A cysteine sits midway along a short beta strand of our target, an SCO0607 family lipoprotein from an unclassified Streptomyces. The binder is a nanobody that lays its CDR3 loop along this strand.

Target: MKDAICRGGEYPVMTVGGTGSACVSDGKPPPEGFTRYPDGKVPEHVDDSWDVYWRTHTLDDKGTIIDAPAPR

Starting binder: EVQLLESGGGLVQAGDSLRLSCAASGRTGSINAMGWFRQAPGKEREFVAAIRLSDGSTYYADSVKGRFTISRDNAKNTVYLQMNSLKPEDTAIYYCAASWASPRYGDYGQEFFAYWGQGTQVTVSS

Backbone model:
Amino acid sequence: MKDAICRGGEYPVMTVGGTGSACVSDGKPPPEGFTRYPDGKVPEHVDDSWDVYWRTHTLDDKGTIIDAPAPR
Amino acid sequence: EVQLLESGGGLVQAGDSLRLSCAASGRTGSINAMGWFRQAPGKEREFVAAIRLSDGSTYYADSVKGRFTISRDNAKNTVYLQMNSLKPEDTAIYYCAASWASPRYGDYGQEFFAYWGQGTQVTVSS
Repeated sequence: MKDAICRGGEYPVMTVGGTGSACVSDGKPPPEGFTRYPDGKVPEHVDDSWDVYWRTHTLDDKGTIIDAPAPR
Repeated sequence: EVQLLESGGGLVQAGDSLRLSCAASGRTGSINAMGWFRQAPGKEREFVAAIRLSDGSTYYADSVKGRFTISRDNAKNTVYLQMNSLKPEDTAIYYCAASWASPRYGDYGQEFFAYWGQGTQVTVSS
């Protein structure tokens, strides 16, 4: 059984420069430090290929895909 | 538009328990997460715990795991922080916070939360 990553009326966002993820109510902006996933690379279901991908990859402040920073 | 009111703070001895409450009022239908931060004198405000209101999933800072429990009432307008086995290091002003965003995974700083209470003091003496 595959659950959607966000419920209806929400959209997914990711941390810029980190591996955080959240769902945001439609009509609200992403919280500071979060952005929408890039087009064509948006997770749809928990643990789908893009959901897994973004656990080790992130975006820099210019929107370029980079490896996620190592834990401190 | 959303107001948060904390209660339950006070002075206790090390090893004691204390329960904080945070009541949300106003336009609460847009809130998807609630949580607690704390700030000790001379330190940065730090994350303590959060709950996702859609399904009750909980998130804890490592420093409080196993000792603190966040929960909510049935109406999802009030959250609680049950603090057990309190230590002097837990002394801080505890702030309730709320967000229109729901956490999925990762670390969440105070910038994730849009609404804040005024805080309630918890003091733990040795």

Every structure and binding change here is a computational prediction, not an observation. Numbering is sequential along each chain and follows no antibody scheme. Each trial alters the best binder so far, called the parent.

Trial 1 is G106L/Y115S, in CDR3. Gly106 grazes target Thr19 and Gly20, and Tyr115 grazes target Lys28. Benchmarked against the parent, the variant ranks far lower for predicted binding. Neither new residue holds a contact, and binder Tyr105 loses its backbone hydrogen bond with target Ser21. The loop may need glycine's flexibility, though either substitution could be responsible.

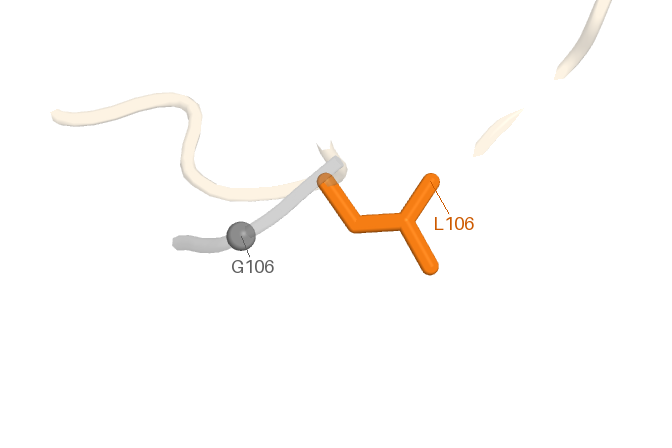
G106L, with the old binder overlaid on the new pose: old side chains are gray, new ones orange and target residues blue, though none is near enough here. Each close-up shows one of several predicted models, with close polar atoms joined by dashes; only those that persist from model to model count as bonds in the text.

Trial 2 is N32S/S102V. Asn32, in CDR1, hydrogen-bonds to target Arg7 and Ser25, while Ser102, in CDR3, pairs backbones with target Cys23. The variant's predicted affinity rises above the parent's, and both substitutions carry forward. Ser32 keeps only the Ser25 bond, and Val102 keeps the pairing. Valine favors extended backbones and may steady this one, but we cannot apportion the gain.

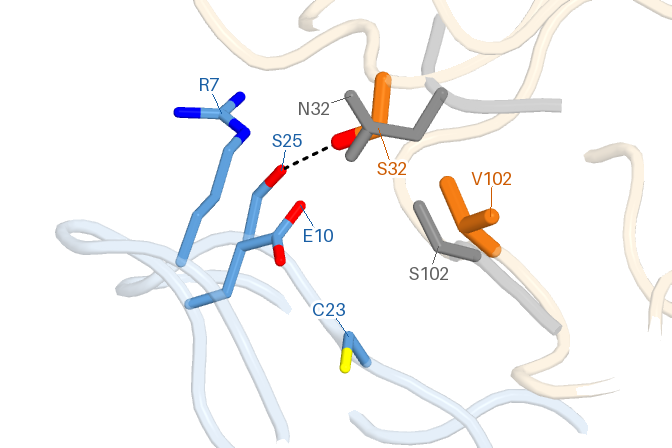
N32S/S102V with target Arg7, Glu10, Cys23 and Ser25.

Trial 3 is P103R/R104Q. Pro103 brushes target Ser21 and Ala22. Arg104 lies against both and target Ile5, hydrogen-bonds to Ser21, and forms a salt bridge with target Asp51. P103R/R104Q leaves a much weaker predicted binder. No reliable pose emerges, so the loss of arginine's charge is only a possible cause.

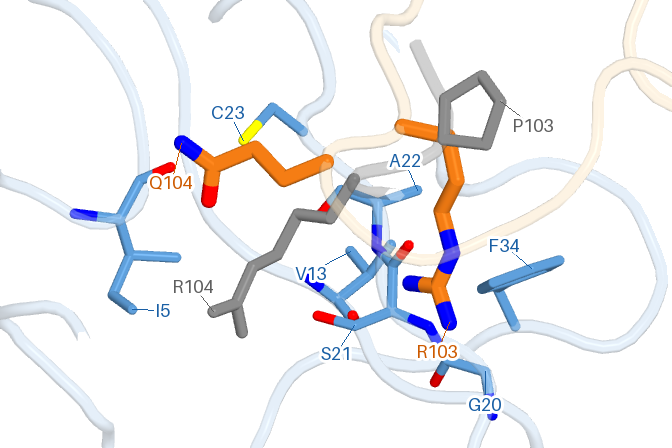
P103R/R104Q overlaid on the parent's pose, with target Ile5, Ser21 and Ala22.

Trial 4, A101L, enlarges a residue resting against target Val24 and Pro31. The change is predicted to hurt binding severely. The variant cannot be placed with confidence; probably a space that fits a methyl group cannot take leucine.

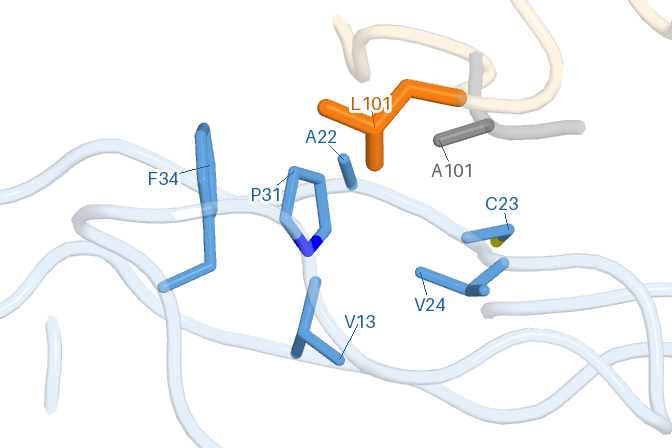
A101L with target Val24, Pro31 and Phe34.

Trial 5, R52T/R104A, replaces two arginines. Arg52, in CDR2, pairs with target Glu10 near the like-charged Arg7, and Arg104 pairs with target Asp51. The binder bearing both substitutions is expected to underperform the parent by far. Thr52 has no lasting contact, and Ala104 holds only target Ser21. Losing two salt bridges plausibly outweighs any relief from repulsion.

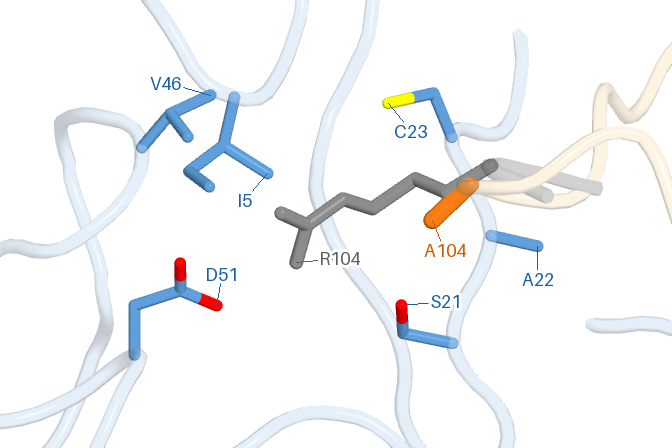
R104A with target Ile5, Ser21 and Asp51.

Trial 6, S32H, replaces the serine bonded to target Ser25. If the binder takes on S32H, its engagement is predicted to be impaired. His32 hydrogen-bonds to target Glu10 and leans on Ser25, but the backbones of binder Ser30 and Trp100 each lose a bond to Ser25. The ring may crowd this network.

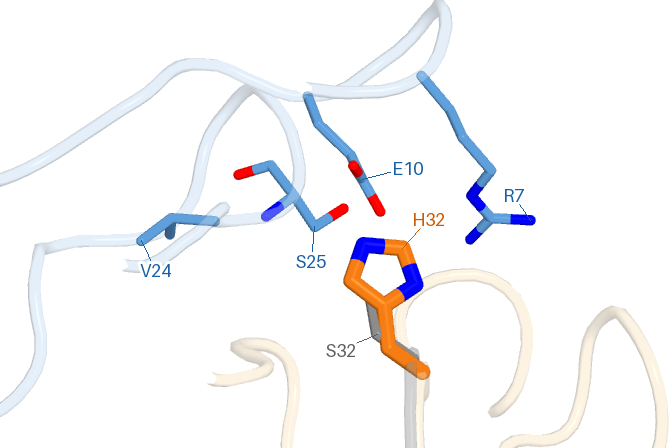
S32H with target Arg7, Glu10 and Ser25.

Trial 7, S32Y/R104N, changes the partners of target Ser25 and Asp51. Set against the parent, it ranks far lower for computed binding. Tyr32 touches Ser25 without a hydrogen bond. Asn104 holds target Ser21 and Ala22 but loses Ile5 and Asp51, presumably being too short and uncharged.

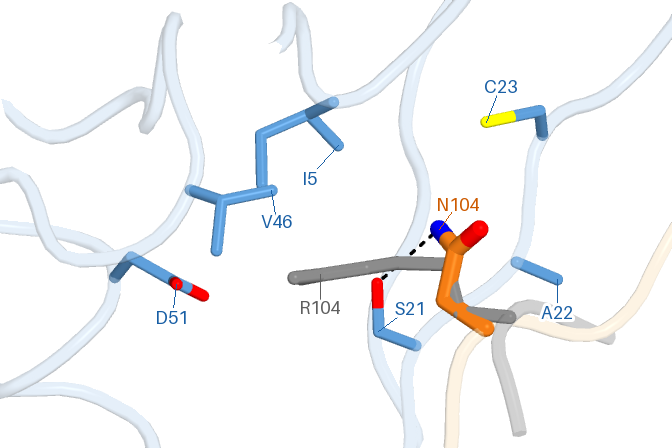
R104N with target Ile5, Ser21 and Asp51.

Trial 8 is S32D/W100R. Both old residues bond to target Ser25, Trp100 through its backbone, and the tryptophan also covers target Val24 and Lys28 through Pro31. Predicted affinity sinks far below the parent's. There is no dependable pose to inspect, but arginine may suit those prolines and lysine poorly, and the aspartate may contribute too.

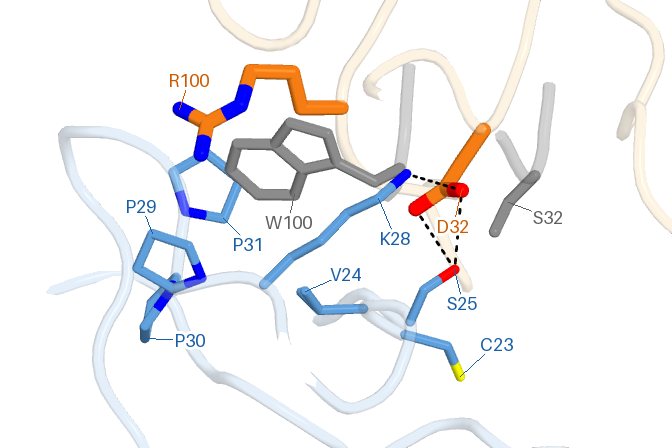
S32D/W100R with target Ser25, Lys28, Pro29 and Pro31.

Trial 9 is I31L/P103S. Ile31, in CDR1, has no stable target contact, and Pro103 skims target Ser21 and Ala22. The pair leaves a stronger predicted binder, which becomes the parent. The new residues touch no more than the old, but binder Tyr105 now meets target Arg72, Asp107 forms a salt bridge with it, and Arg104 regains target Cys23. Removing proline may let CDR3 settle, although Leu31 could also matter.

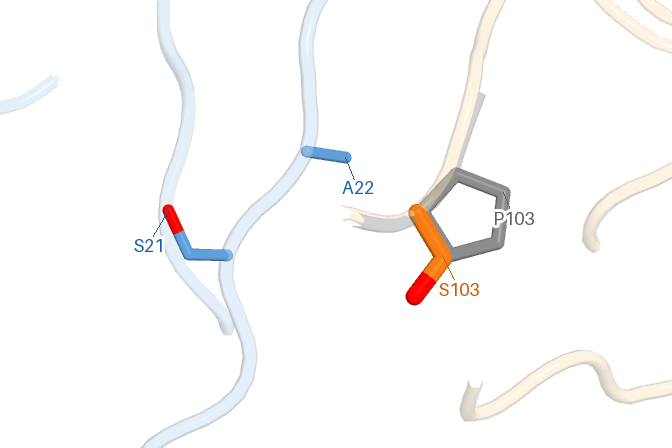
P103S with target Ser21 and Ala22.

Trial 10 is S103Y/Y105F. Ser103 skims the target strand, while Tyr105 rests on target Ser21 and Arg72. The change greatly hurts modelled binding. Tyr103 reaches target Phe34 and Phe105 pairs backbones with Ser21, but both contacts to Arg72 disappear, which may be the larger effect.

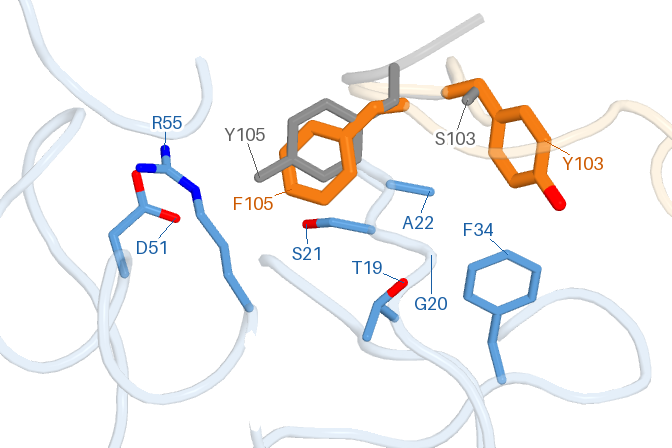
S103Y/Y105F with target Ser21, Phe34 and Arg55.

Trial 11 is R104Y/F112H. Arg104 bridges to target Asp51, and Phe112 sits on target Ala22, Pro31 and Phe34. This binder is predicted to fall well short of the parent. The pose shifts: Tyr104 finds target Ala4, Ile5, Cys23 and Val46, while His112 keeps Phe34 and bonds to the backbone of target Ser21. These contacts apparently cannot replace the salt bridge and nonpolar packing.

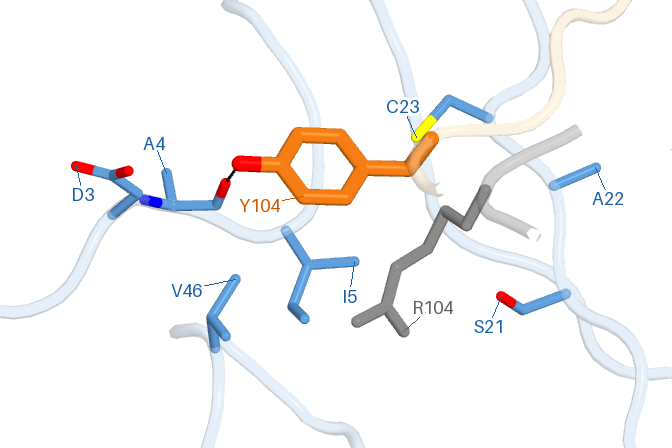
R104Y with target Ala4, Ile5, Cys23 and Val46.

Trial 12 is W100Y/Y115R. Trp100 bonds to target Ser25 and lies on Lys28 and Pro29; Tyr115 just reaches that lysine. With these substitutions, engagement is expected to be roughly preserved, and the parent stays. Tyr100 retains the backbone bonds and Lys28, while Arg115 holds nothing steadily. Another aromatic ring seems adequate at position 100.

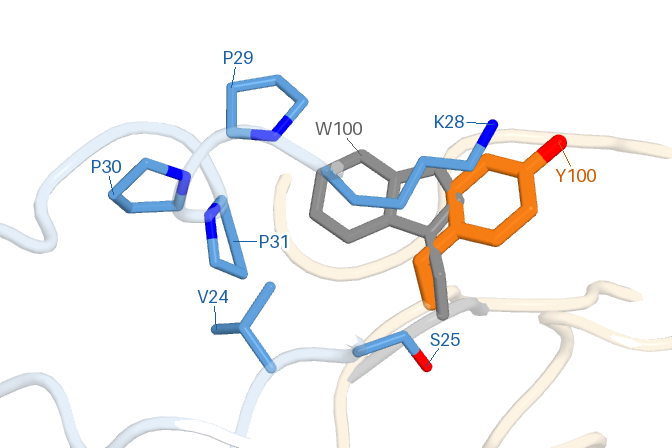
W100Y with target Ser25, Lys28 and Pro29.

Trial 13 is S32D/F112L. Ser32 bonds to target Ser25, and Phe112 covers target Ala22, Pro31 and Phe34. Compared with the parent, the variant ranks far lower for predicted binding. Asp32 trades Ser25 for a salt bridge with target Arg7, close to the negative Glu10, and Leu112 retains only Phe34. Repulsion and reduced packing could both contribute.

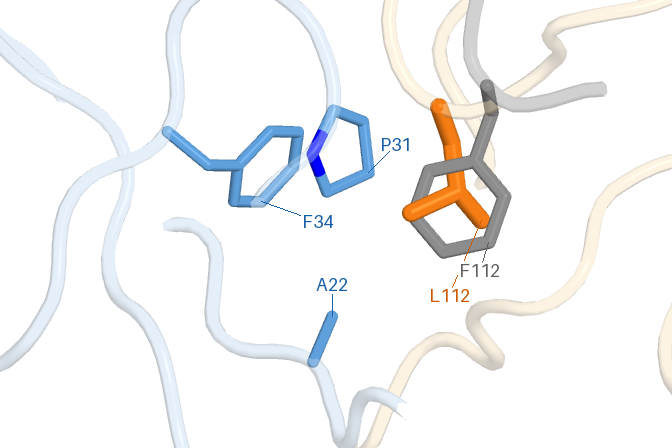
F112L with target Ala22, Pro31 and Phe34.

Trial 14 is V102L/Y105D. Val102 pairs with target Cys23, and Tyr105 touches target Ser21 and Arg72. Computed affinity drops far below the parent's. Leu102 keeps the pairing, but Asp105 scarcely meets the target and binder Asp107 loses Arg72. The contacts point toward the missing ring, without clearing leucine.

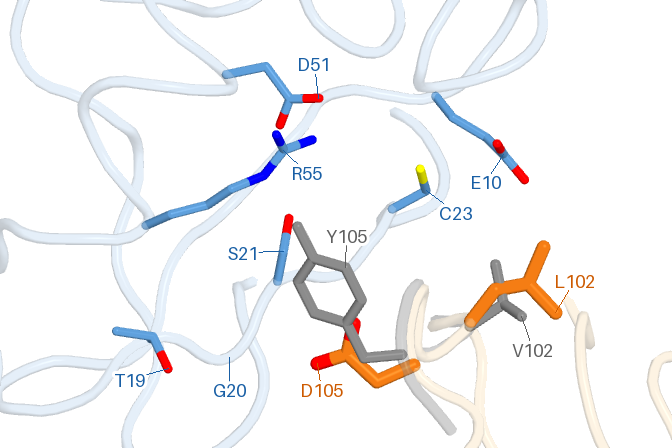
V102L/Y105D with target Gly20, Ser21 and Cys23.

Trial 15, S99G, alters a CDR3 residue with no persistent target contact. It leaves a stronger predicted binder and carries forward. Gly99 has no such contact either. Binder Arg104 gains target Ala22 and binder Glu111 gains target Pro31, while other contacts lapse. Glycine may ease the loop's fit, but the contacts do not clearly explain the gain.

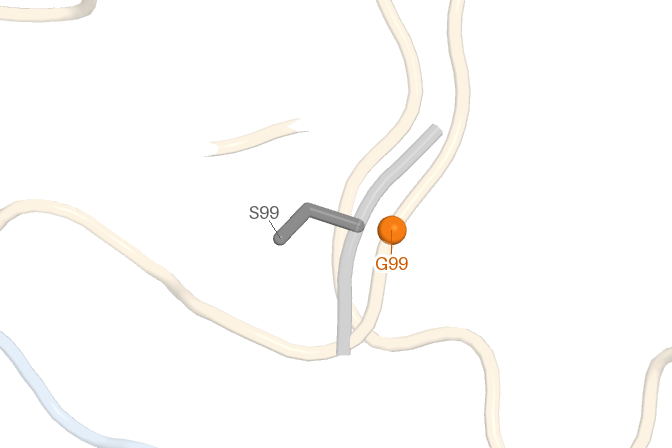
S99G, with no target residue near enough to draw.

Trial 16, R104Y/Y105L, replaces the partners of target Asp51 and Arg72, both of which also touch target Ser21. The change is predicted to hurt binding badly. Tyr104 touches only target Ile5 and Val46, Leu105 has no firm contact, and binder Asp107 loses Arg72. This stretch of CDR3 appears to lose its hold on the strand.

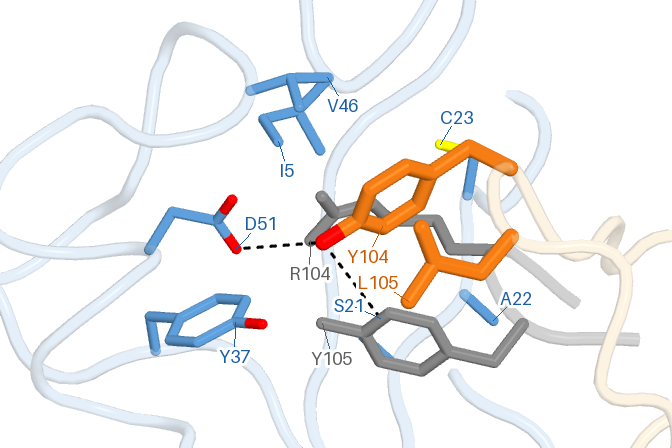
R104Y/Y105L with target Ile5, Ser21, Val46 and Asp51.

The best design is therefore that of trial 15, carrying I31L/N32S/S99G/S102V/P103S. It is predicted to bind far better than the start, with a confidently modelled interface.

Final binder: EVQLLESGGGLVQAGDSLRLSCAASGRTGSLSAMGWFRQAPGKEREFVAAIRLSDGSTYYADSVKGRFTISRDNAKNTVYLQMNSLKPEDTAIYYCAAGWAVSRYGDYGQEFFAYWGQGTQVTVSS

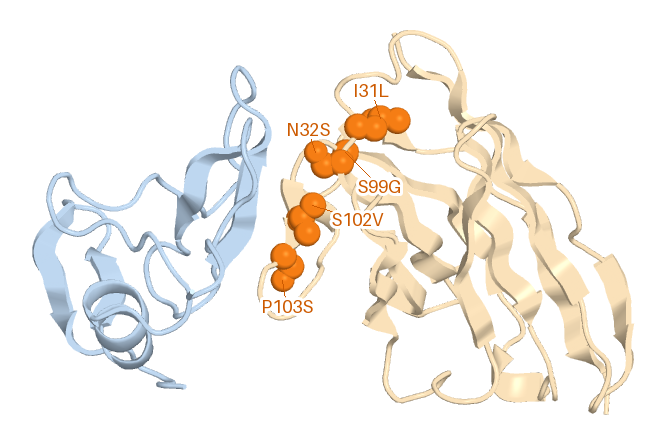
The final complex, with the target pale blue, the binder pale orange and side chains that differ from the start as orange spheres.

What does this target want? The predictions favor a CDR3 whose backbone at positions 100, 102 and 104 pairs with target Ser25, Cys23 and Ser21. Along it they favor an aromatic ring at 100, a small alanine at 101, and a long, positive arginine at 104 to reach target Asp51. Binder Tyr105 and Asp107 engage target Arg72, Phe112 covers the nonpolar patch around target Phe34, and Arg52 pairs with target Glu10.

The predicted gains come from modest changes around these anchors: glycine at 99, serine at 32 together with valine at 102, and leucine at 31 together with serine at 103. The predictions disfavor rings or negative charge at 32, bulk at 101, and replacing Arg104, Tyr105, Gly106 or Phe112, although among these only S32H and A101L are tested alone.